# Substitutions in a minibinder against a VapC family toxin

The target was a bacterial VapC family toxin from a type II toxin-antitoxin system.

Target sequence: MMILIDSNIIIYAASGKFPALVEWMAEQNLAVSAISVLEVLGYHKLHISEKKELENLFAQITVLYPGAEVFRLAIKLRQERRISIGDALIAATALNETIALATHNTVDFSWINGLEIIDPLKHEAH

Starting binder: FLLDAVTLVINKLRFVRDNAPPGERERLRREVMEMYRRMVEEFERNGGEEGERQRAFIRHFLR

Folding the sequences together gives this model.
Amino acid sequence: MMILIDSNIIIYAASGKFPALVEWMAEQNLAVSAISVLEVLGYHKLHISEKKELENLFAQITVLYPGAEVFRLAIKLRQERRISIGDALIAATALNETIALATHNTVDFSWINGLEIIDPLKHEAH
Amino acid sequence: FLLDAVTLVINKLRFVRDNAPPGERERLRREVMEMYRRMVEEFERNGGEEGERQRAFIRHFLR
Repeated sequence: MMILIDSNIIIYAASGKFPALVEWMAEQNLAVSAISVLEVLGYHKLHISEKKELENLFAQITVLYPGAEVFRLAIKLRQERRISIGDALIAATALNETIALATHNTVDFSWINGLEIIDPLKHEAH
Repeated sequence: FLLDAVTLVINKLRFVRDNAPPGERERLRREVMEMYRRMVEEFERNGGEEGERQRAFIRHFLR
């Protein structure tokens, strides 16, 4: 079963502070939106070594490109409540694929009907 | 940068899941996670310029 992660999950994993998150990621069939890839790899201050490391990690993850159906769903979401273009596309991708969204920022997505949300950082307290 | 460590650990955990002899999977998984922990400790000790760049990168995206 595929699970969609947002870009912050990748950043949390990179921090070194969440070993259970890394273990969880190894257990999952992960996907990421192309919008999230753009956000991270398109960062203008990214050093070449950092870019290479991100590319290596993304090679382990399915990248989903938003099509017309995802844009239609994202339009509906933005008409219902204030949500960023990026977050709307991420949520719409998860809805269109009928997969869960893994995010630590659950409040931003919890209002969306039919979206299963998982917080993979919930059990990092030791 | 700790992303290569994350990639390595994910690959090793998947290899253990798929190839470990019965009865050894849990032990080997724990060994991989111990290796990761040591890699993180080494990185934090040797932070320097790379550590500063990593902290700036994290701050940018988690704001």

Every structure and outcome here was computed, so the verdicts reflect predictions rather than lab measurements.

## The helical faces around target Val22 and Ile11

The first design combined I10F, Y36W and L62V. Binder Ile10 had rested on target Met25 and Ala26, Tyr36 on target Pro19 and Val22, and Leu62 on target Asn8, Ile11 and Tyr12. There was reason to expect weaker binding than at the start. Phe10 reached further, to target Leu30, Gln60 and Ile61, but Val62 lost target Ile11 and the binder's N-terminal end lost hydrogen bonds. Those losses may have outweighed the added packing.

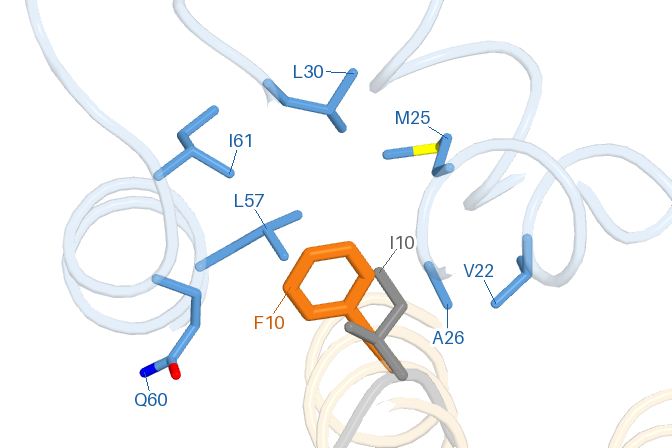
I10F near target Met25, Ala26, Leu30, Gln60 and Ile61, with the old side chain gray, the new one orange and target residues blue. These views use one predicted model apiece and draw its polar contacts as dashes; only those that persist from model to model count as bonds in the text.

Next came V9W and N11S, where binder Val9 had packed against target Val22 and Asn11 had grazed target Gln60. When it came to this pair, predicted binding got much worse. Trp9 hardly met target Val22, and binder Val6 lost it too, suggesting that the indole was too bulky to fit.

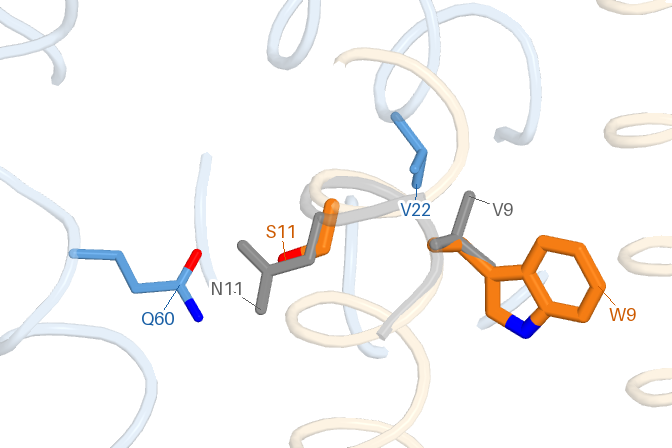
V9W and N11S with target Val22 and Gln60.

M33F and L62R replaced the binder's methionine on target Pro19 and Glu23 and its leucine on target Asn8, Ile11 and Tyr12. As a result, computed affinity fell sharply. Phe33 kept only target Glu23 and Arg62 only target Tyr12, so nonpolar packing probably suffered at both sites.

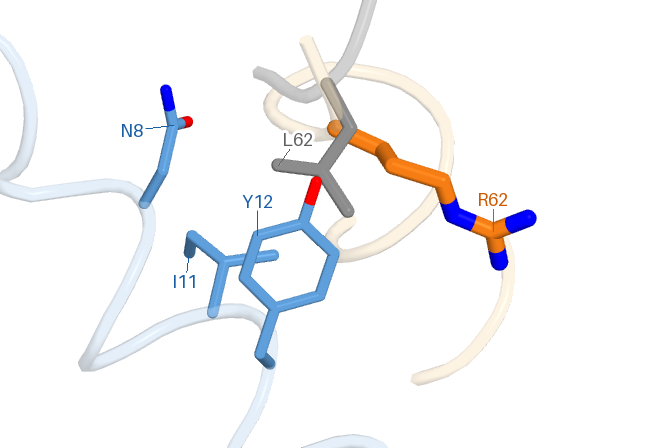
L62R beside target Asn8, Ile11 and Tyr12.

D4E and R29N altered binder Asp4, which had hydrogen-bonded to target Glu53 and Asn56, and Arg29, which had formed a salt bridge with target Glu23. This pair weakened predicted affinity. Glu4 lost those hydrogen bonds while staying near the like-charged target Glu53, and Asn29 had no stable partner. Either loss could have mattered.

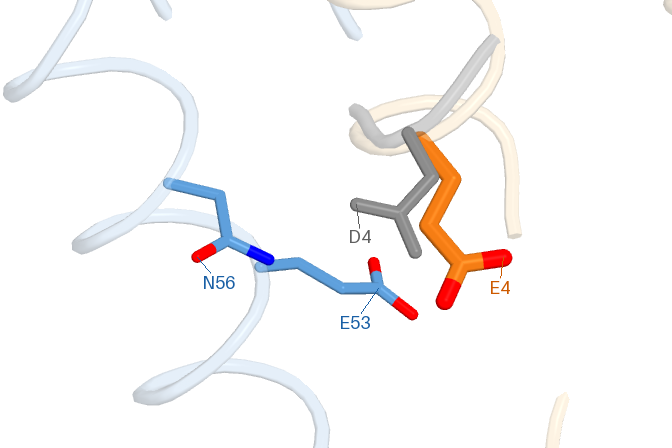
D4E with target Glu53 and Asn56.

V9F, I10L and L62Y changed the binder residues lying on target Val22, on Met25 and Ala26, and on Asn8, Ile11 and Tyr12, respectively. Given these, the binder was expected to bind far worse. The modelled complex was too uncertain for its contacts to be read, although a ring at position 9 was again a suspect. The starting binder remained the current lead.

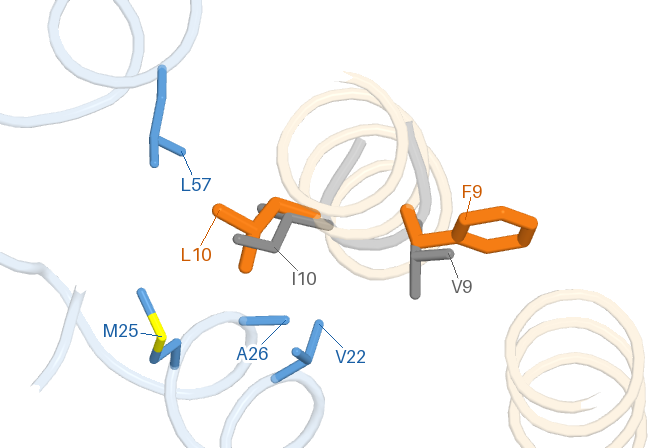
I10L and V9F with target Val22, Met25, Ala26 and Leu57.

## The binder's ends and the patches near target Glu53 and Tyr43

F1G and L3I replaced binder Phe1, which had lain on target Glu50 and Glu53, and Leu3, which had touched target Ala14, Glu53 and Leu54. The affinity prediction went up, making this design the current lead. Gly1 formed a backbone hydrogen bond with target Glu53, while Ile3 traded target Ala14 for Glu50 and Leu57. Removing a ring from an acidic surface and seating a branched side chain against leucines may both have helped.

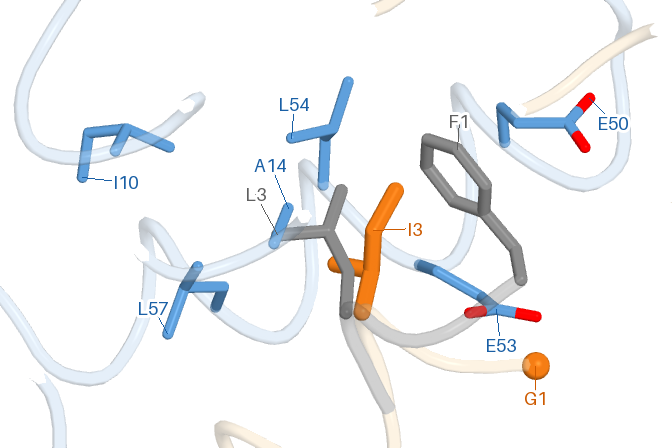
L3I and F1G near target Ala14, Glu50, Glu53, Leu54 and Leu57.

Q54H, F61H and R63Q followed. Binder Gln54 had hydrogen-bonded to the backbone of target Ala14, Phe61 had covered target Ile11, Glu39, Val40 and Tyr43, and Arg63 had lacked a lasting contact. There was reason to expect stronger binding, and all three joined the current lead. His54 kept the hydrogen bond and, along with binder Ile58, now packed on target Ala14. His61 touched just target Ile11 and Tyr43, and Gln63 stayed free. A closer fit at target Ala14 or a smaller, more polar ring near target Glu39 could explain the gain.

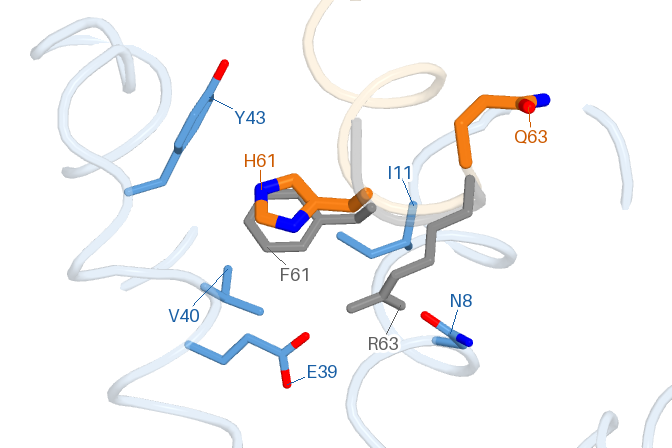
F61H and R63Q with target Asn8, Ile11, Glu39, Val40 and Tyr43.

I3T, Y36R and L62Q put polar side chains where the binder had packed around target Leu54 and Leu57, Pro19 and Val22, and Asn8, Ile11 and Tyr12. With this trio, predicted binding stayed about where it was, so the current lead was kept. Thr3 hydrogen-bonded to target Glu50 and Arg36 to the backbone of target Gly16, while Gln62 only brushed the surface. New hydrogen bonds may have offset lost packing.

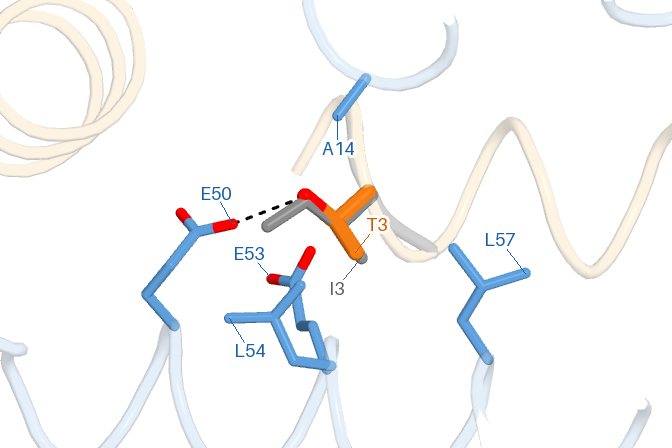
I3T among target Ala14, Glu50, Glu53, Leu54 and Leu57.

The next design carried R29K, I58Y and H61F. Binder Arg29 had both packed and paired with target Glu23, Ile58 had sat on target Ile11, Ala14 and Ser15, and His61 on target Ile11 and Tyr43. Modelled affinity decreased as a result. Lys29 kept only the salt bridge, and Tyr58 lost target Ala14, perhaps because it fitted that surface less well. Phe61 regained target Glu39 and Val40 without rescuing the design.

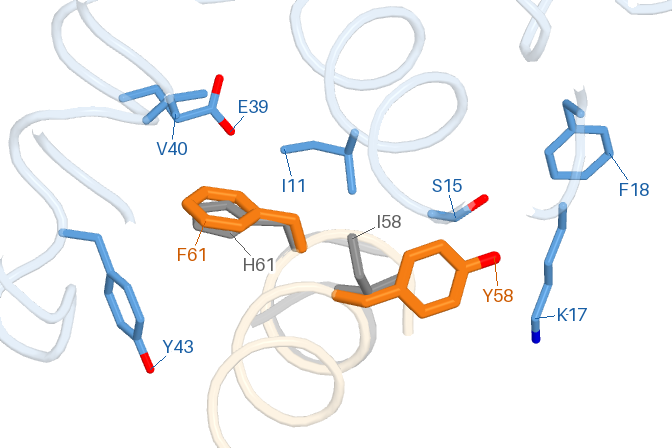
H61F and I58Y near target Ile11, Ser15, Glu39, Val40 and Tyr43.

## Polar anchors and neighboring packing

L2S and R14F changed binder Leu2, which had skimmed target Ala14, Ser15, Gly16 and Glu53, and Arg14, which had hydrogen-bonded to the target backbone at Met25, Ala26 and Gln28. The pair greatly weakened predicted affinity. Ser2 made no lasting contact, and Phe14 packed against target Met25, Ala26, Leu57, Gln60 and Ile61. The binder shifted, and its Gly1 and Ile3 lost their hydrogen bonds to target Glu53. The ring may have gained its new site at the expense of the overall fit.

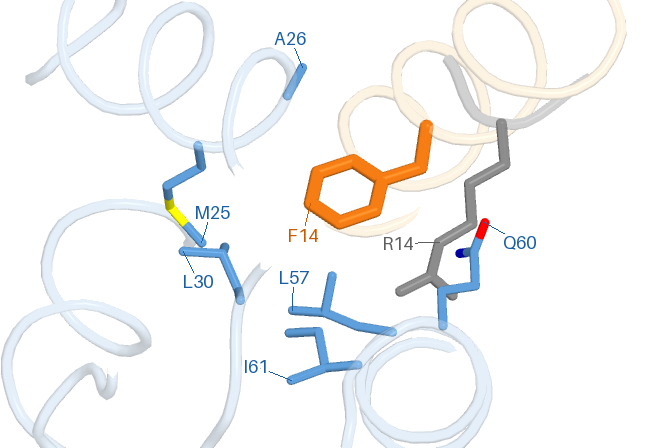
R14F with target Met25, Ala26, Leu57, Gln60 and Ile61, the old binder overlaid on the new pose.

V6Y and Y36K replaced binder Val6, on target Ala13 and Val22, and Tyr36, on target Pro19 and Val22. With them, the binder was predicted to bind far worse. No reliable arrangement emerged. Since a positive charge at position 36 had been tolerated in another combination, crowding by Tyr6 seemed the likelier cause.

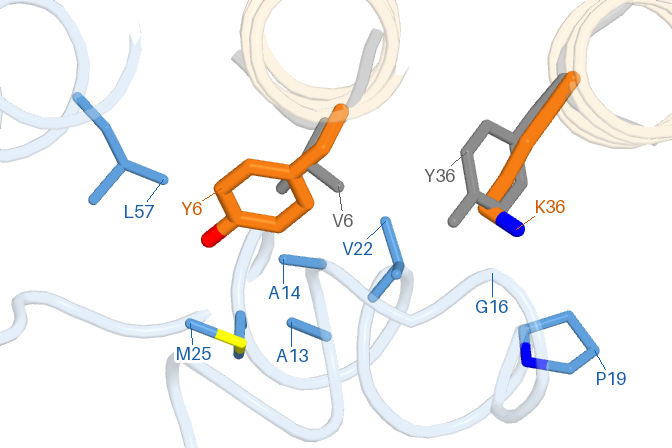
V6Y and Y36K near target Ala13, Pro19 and Val22.

D4A, R29E and F57A altered binder Asp4 beside target Glu53, Arg29 at target Glu23, and Phe57 on target Ile11, Val40, Leu46 and Leu54. The affinity prediction went down. Ala4 shed an unfavorable charge, but Glu29 turned a salt bridge into a like-charge pairing, and Ala57 merely grazed target Tyr43. The reversed charge and the vacated hydrophobic pocket were both plausible costs.

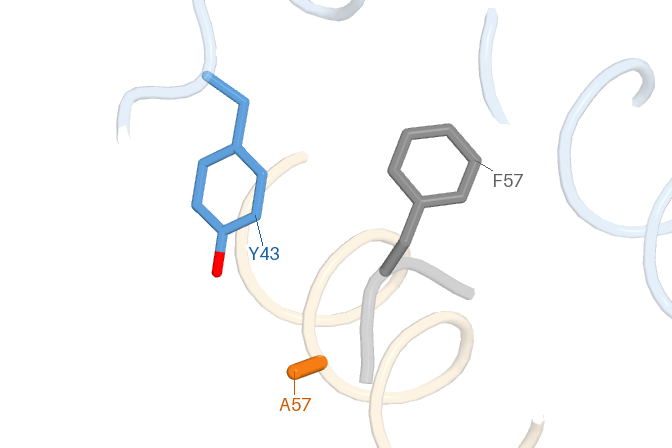
F57A beside target Tyr43, the old binder overlaid on the new pose.

R17Q and R53F removed binder Arg17, a hydrogen-bond donor to the backbone of target Ala26, and Arg53, which had leaned on target His47. There was reason to expect weaker binding. Gln17 held no partner, while Phe53 moved onto target Leu46 and Glu50, and binder Phe57 lost target Leu54. The missing hydrogen bond or competition between the rings may have been responsible.

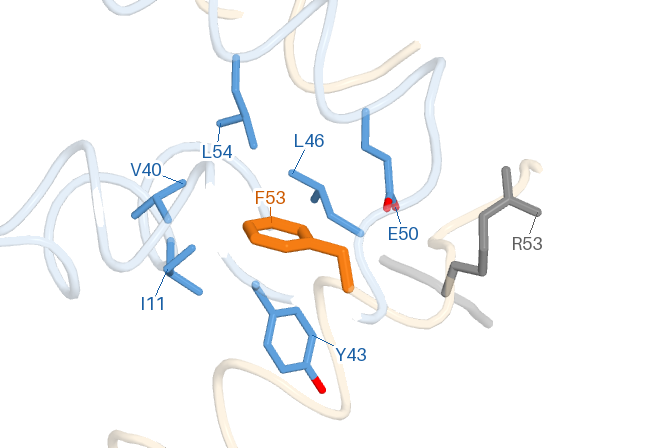
R53F near target Leu46, Glu50 and Leu54, the old binder overlaid on the new pose.

R14K and R53A changed binder Arg14, bonded to the target backbone around Ala26, and Arg53, on target His47. For this pair, predicted binding barely moved, and neither was kept. Lys14 lost the hydrogen bonds but still touched target Ala26, Ala53 still met target His47, and binder His54 gained a hydrogen bond to target Glu50. Neither arginine appeared essential, so lost hydrogen bonds alone probably did not explain the design with R14F.

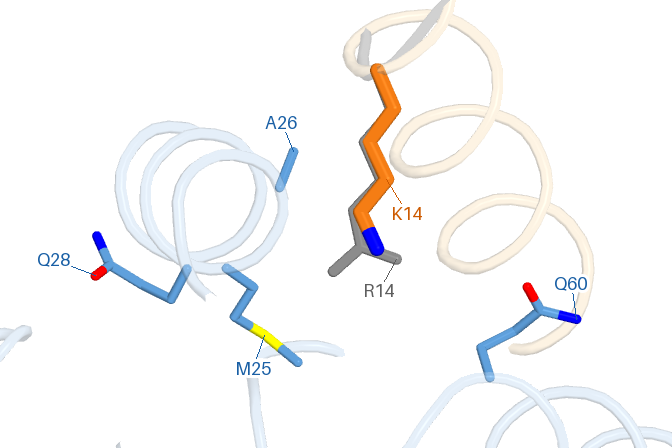
R14K with target Met25, Ala26, Gln28 and Gln60.

## The third helix and the interface rim

A56E and H60Y replaced binder Ala56, which had made no consistent contact, and His60, which had packed on target Tyr43. As a result, computed affinity increased, and this design became the current lead. Glu56 formed a salt bridge with target Lys45, Tyr60 spanned target Tyr43 and His44, and binder Phe57 also met target Tyr43. This exposed loop seemed to welcome a complementary charge, a larger ring, or both.

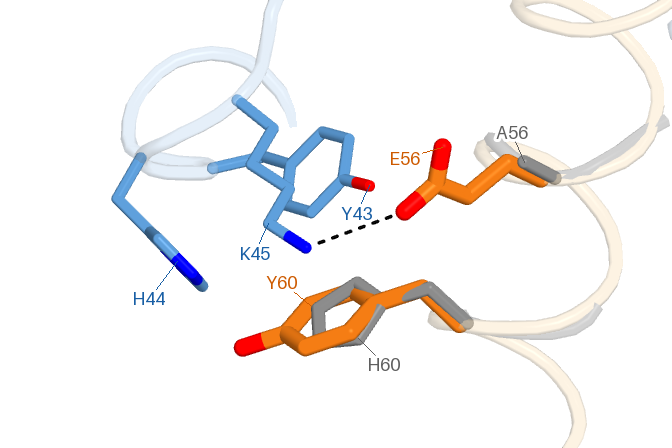
H60Y and A56E against target Tyr43, His44 and Lys45.

E44Y and I58F changed binder Glu44, previously without a steady partner, and Ile58, on target Ile11, Ala14 and Ser15. These substitutions severely weakened predicted affinity. Tyr44 hydrogen-bonded to the backbone of target Ser15 and Phe58 kept the same neighbors, but binder His54 stopped packing on target Ala14, as did Tyr60 on target His44. A ring at position 58 may have propped the helix away, though the contacts hardly explained so large a drop.

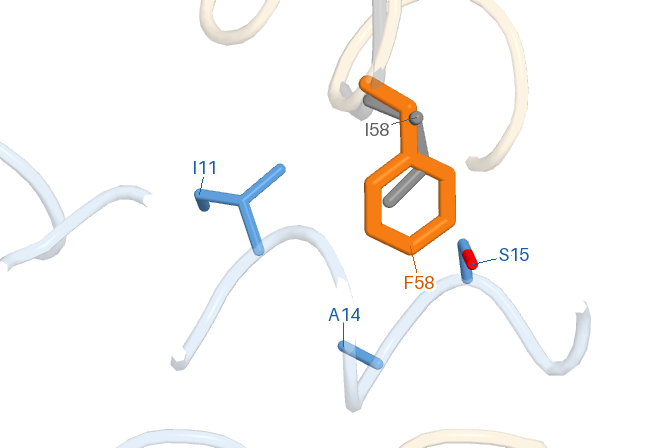
I58F against target Ile11, Ala14 and Ser15.

L2Q, L13N and H61Y altered the binder's lightly engaged Leu2, its Leu13 on target Glu23 and Ala26, and its His61 on target Ile11 and Tyr43. Given these, the binder was expected to bind much worse. Gln2 changed little, and Tyr61 added hydrogen bonds to the target backbone at Glu39 and Val40. However, Asn13 lost target Glu23 and binder Ile10 lost target Met25, suggesting a loosened first helix.

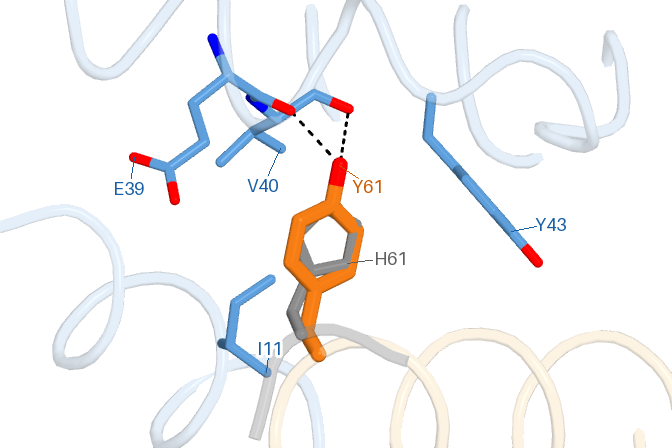
H61Y with target Ile11, Glu39, Val40 and Tyr43.

D4R and N11S replaced binder Asp4, against target Glu53, and Asn11, at the edge of target Gln60. The affinity prediction was essentially flat, and the current lead stood. Arg4 removed the like-charge pairing without forming a salt bridge, and Ser11 had no stable contact. This tolerance suggested that V9W, more than N11S, had driven the earlier large drop, and it cast suspicion on Arg29's replacement in the other designs that changed Asp4.

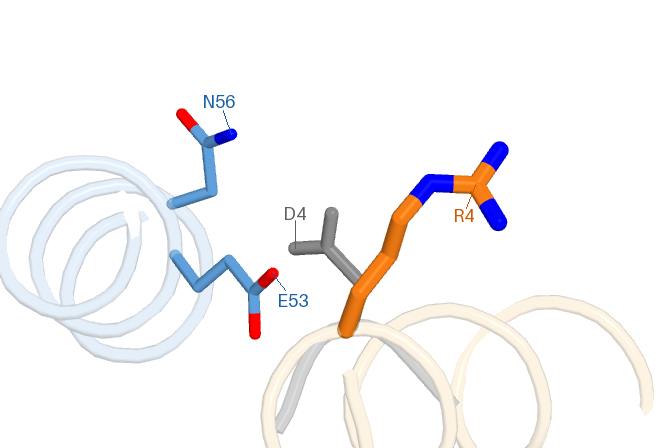
D4R with target Glu53 and Asn56.

E56W and H61W replaced binder Glu56, paired with target Lys45, and His61, on target Ile11 and Tyr43. There was reason to expect weaker binding. Trp56 found no partner. Trp61 added target Glu39 and Val40, but binder Phe57 lost target Val40 and Leu54, and Ile58 lost target Ile11. The salt bridge was gone, and the larger ring may have displaced its neighbors.

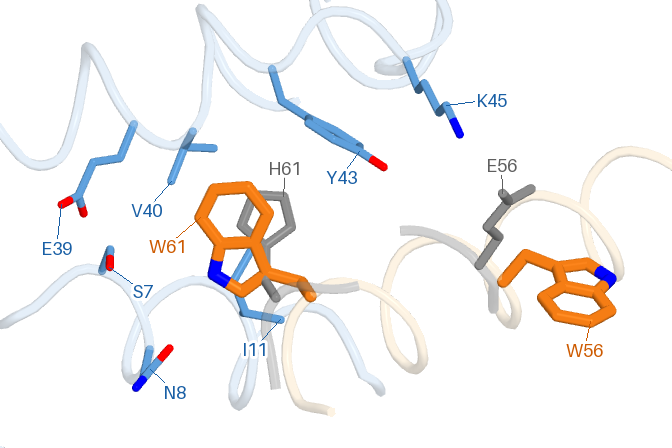
H61W and E56W near target Ile11, Glu39, Val40, Tyr43 and Lys45.

## What this target wants from a binder

The best design carried F1G, L3I, Q54H, A56E, H60Y, F61H and R63Q. It had a confidently modelled interface and was predicted to bind far better than the starting binder.

Final sequence: GLIDAVTLVINKLRFVRDNAPPGERERLRREVMEMYRRMVEEFERNGGEEGERHREFIRYHLQ

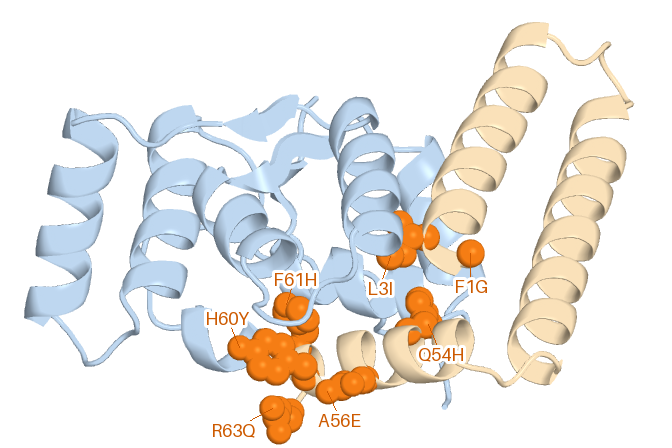
The whole final complex, with the target pale blue, the binder pale orange and side chains that differ from the start as orange spheres.

Because substitutions came in groups, single-position preferences remain inferences. On the first helix, the predictions favored compact aliphatic residues: binder Val6 and Val9 against target Val22, and Ile10 and Leu13 around target Ala26. Gly1 with Ile3 suited the patch around target Glu53. On the second helix, they favored keeping binder Arg29 opposite target Glu23 and Met33 on target Pro19.

On the third helix, they favored binder Phe57 in the pocket lined by target Ile11, Val40, Leu46 and Leu54, with His54 and Ile58 against target Ala14. Binder Glu56 suited target Lys45, and Tyr60 and His61 suited the surface around target Tyr43. Binder positions 4, 11, 14, 36, 53 and 62 tolerated certain replacements, though never without risk from others.

The predictions argued against aromatic rings at binder positions 6, 9, 14 and 58, rings larger than histidine at 61, and a negative charge facing target Glu23. Added contacts tended to pay only when the surrounding packing stayed in place.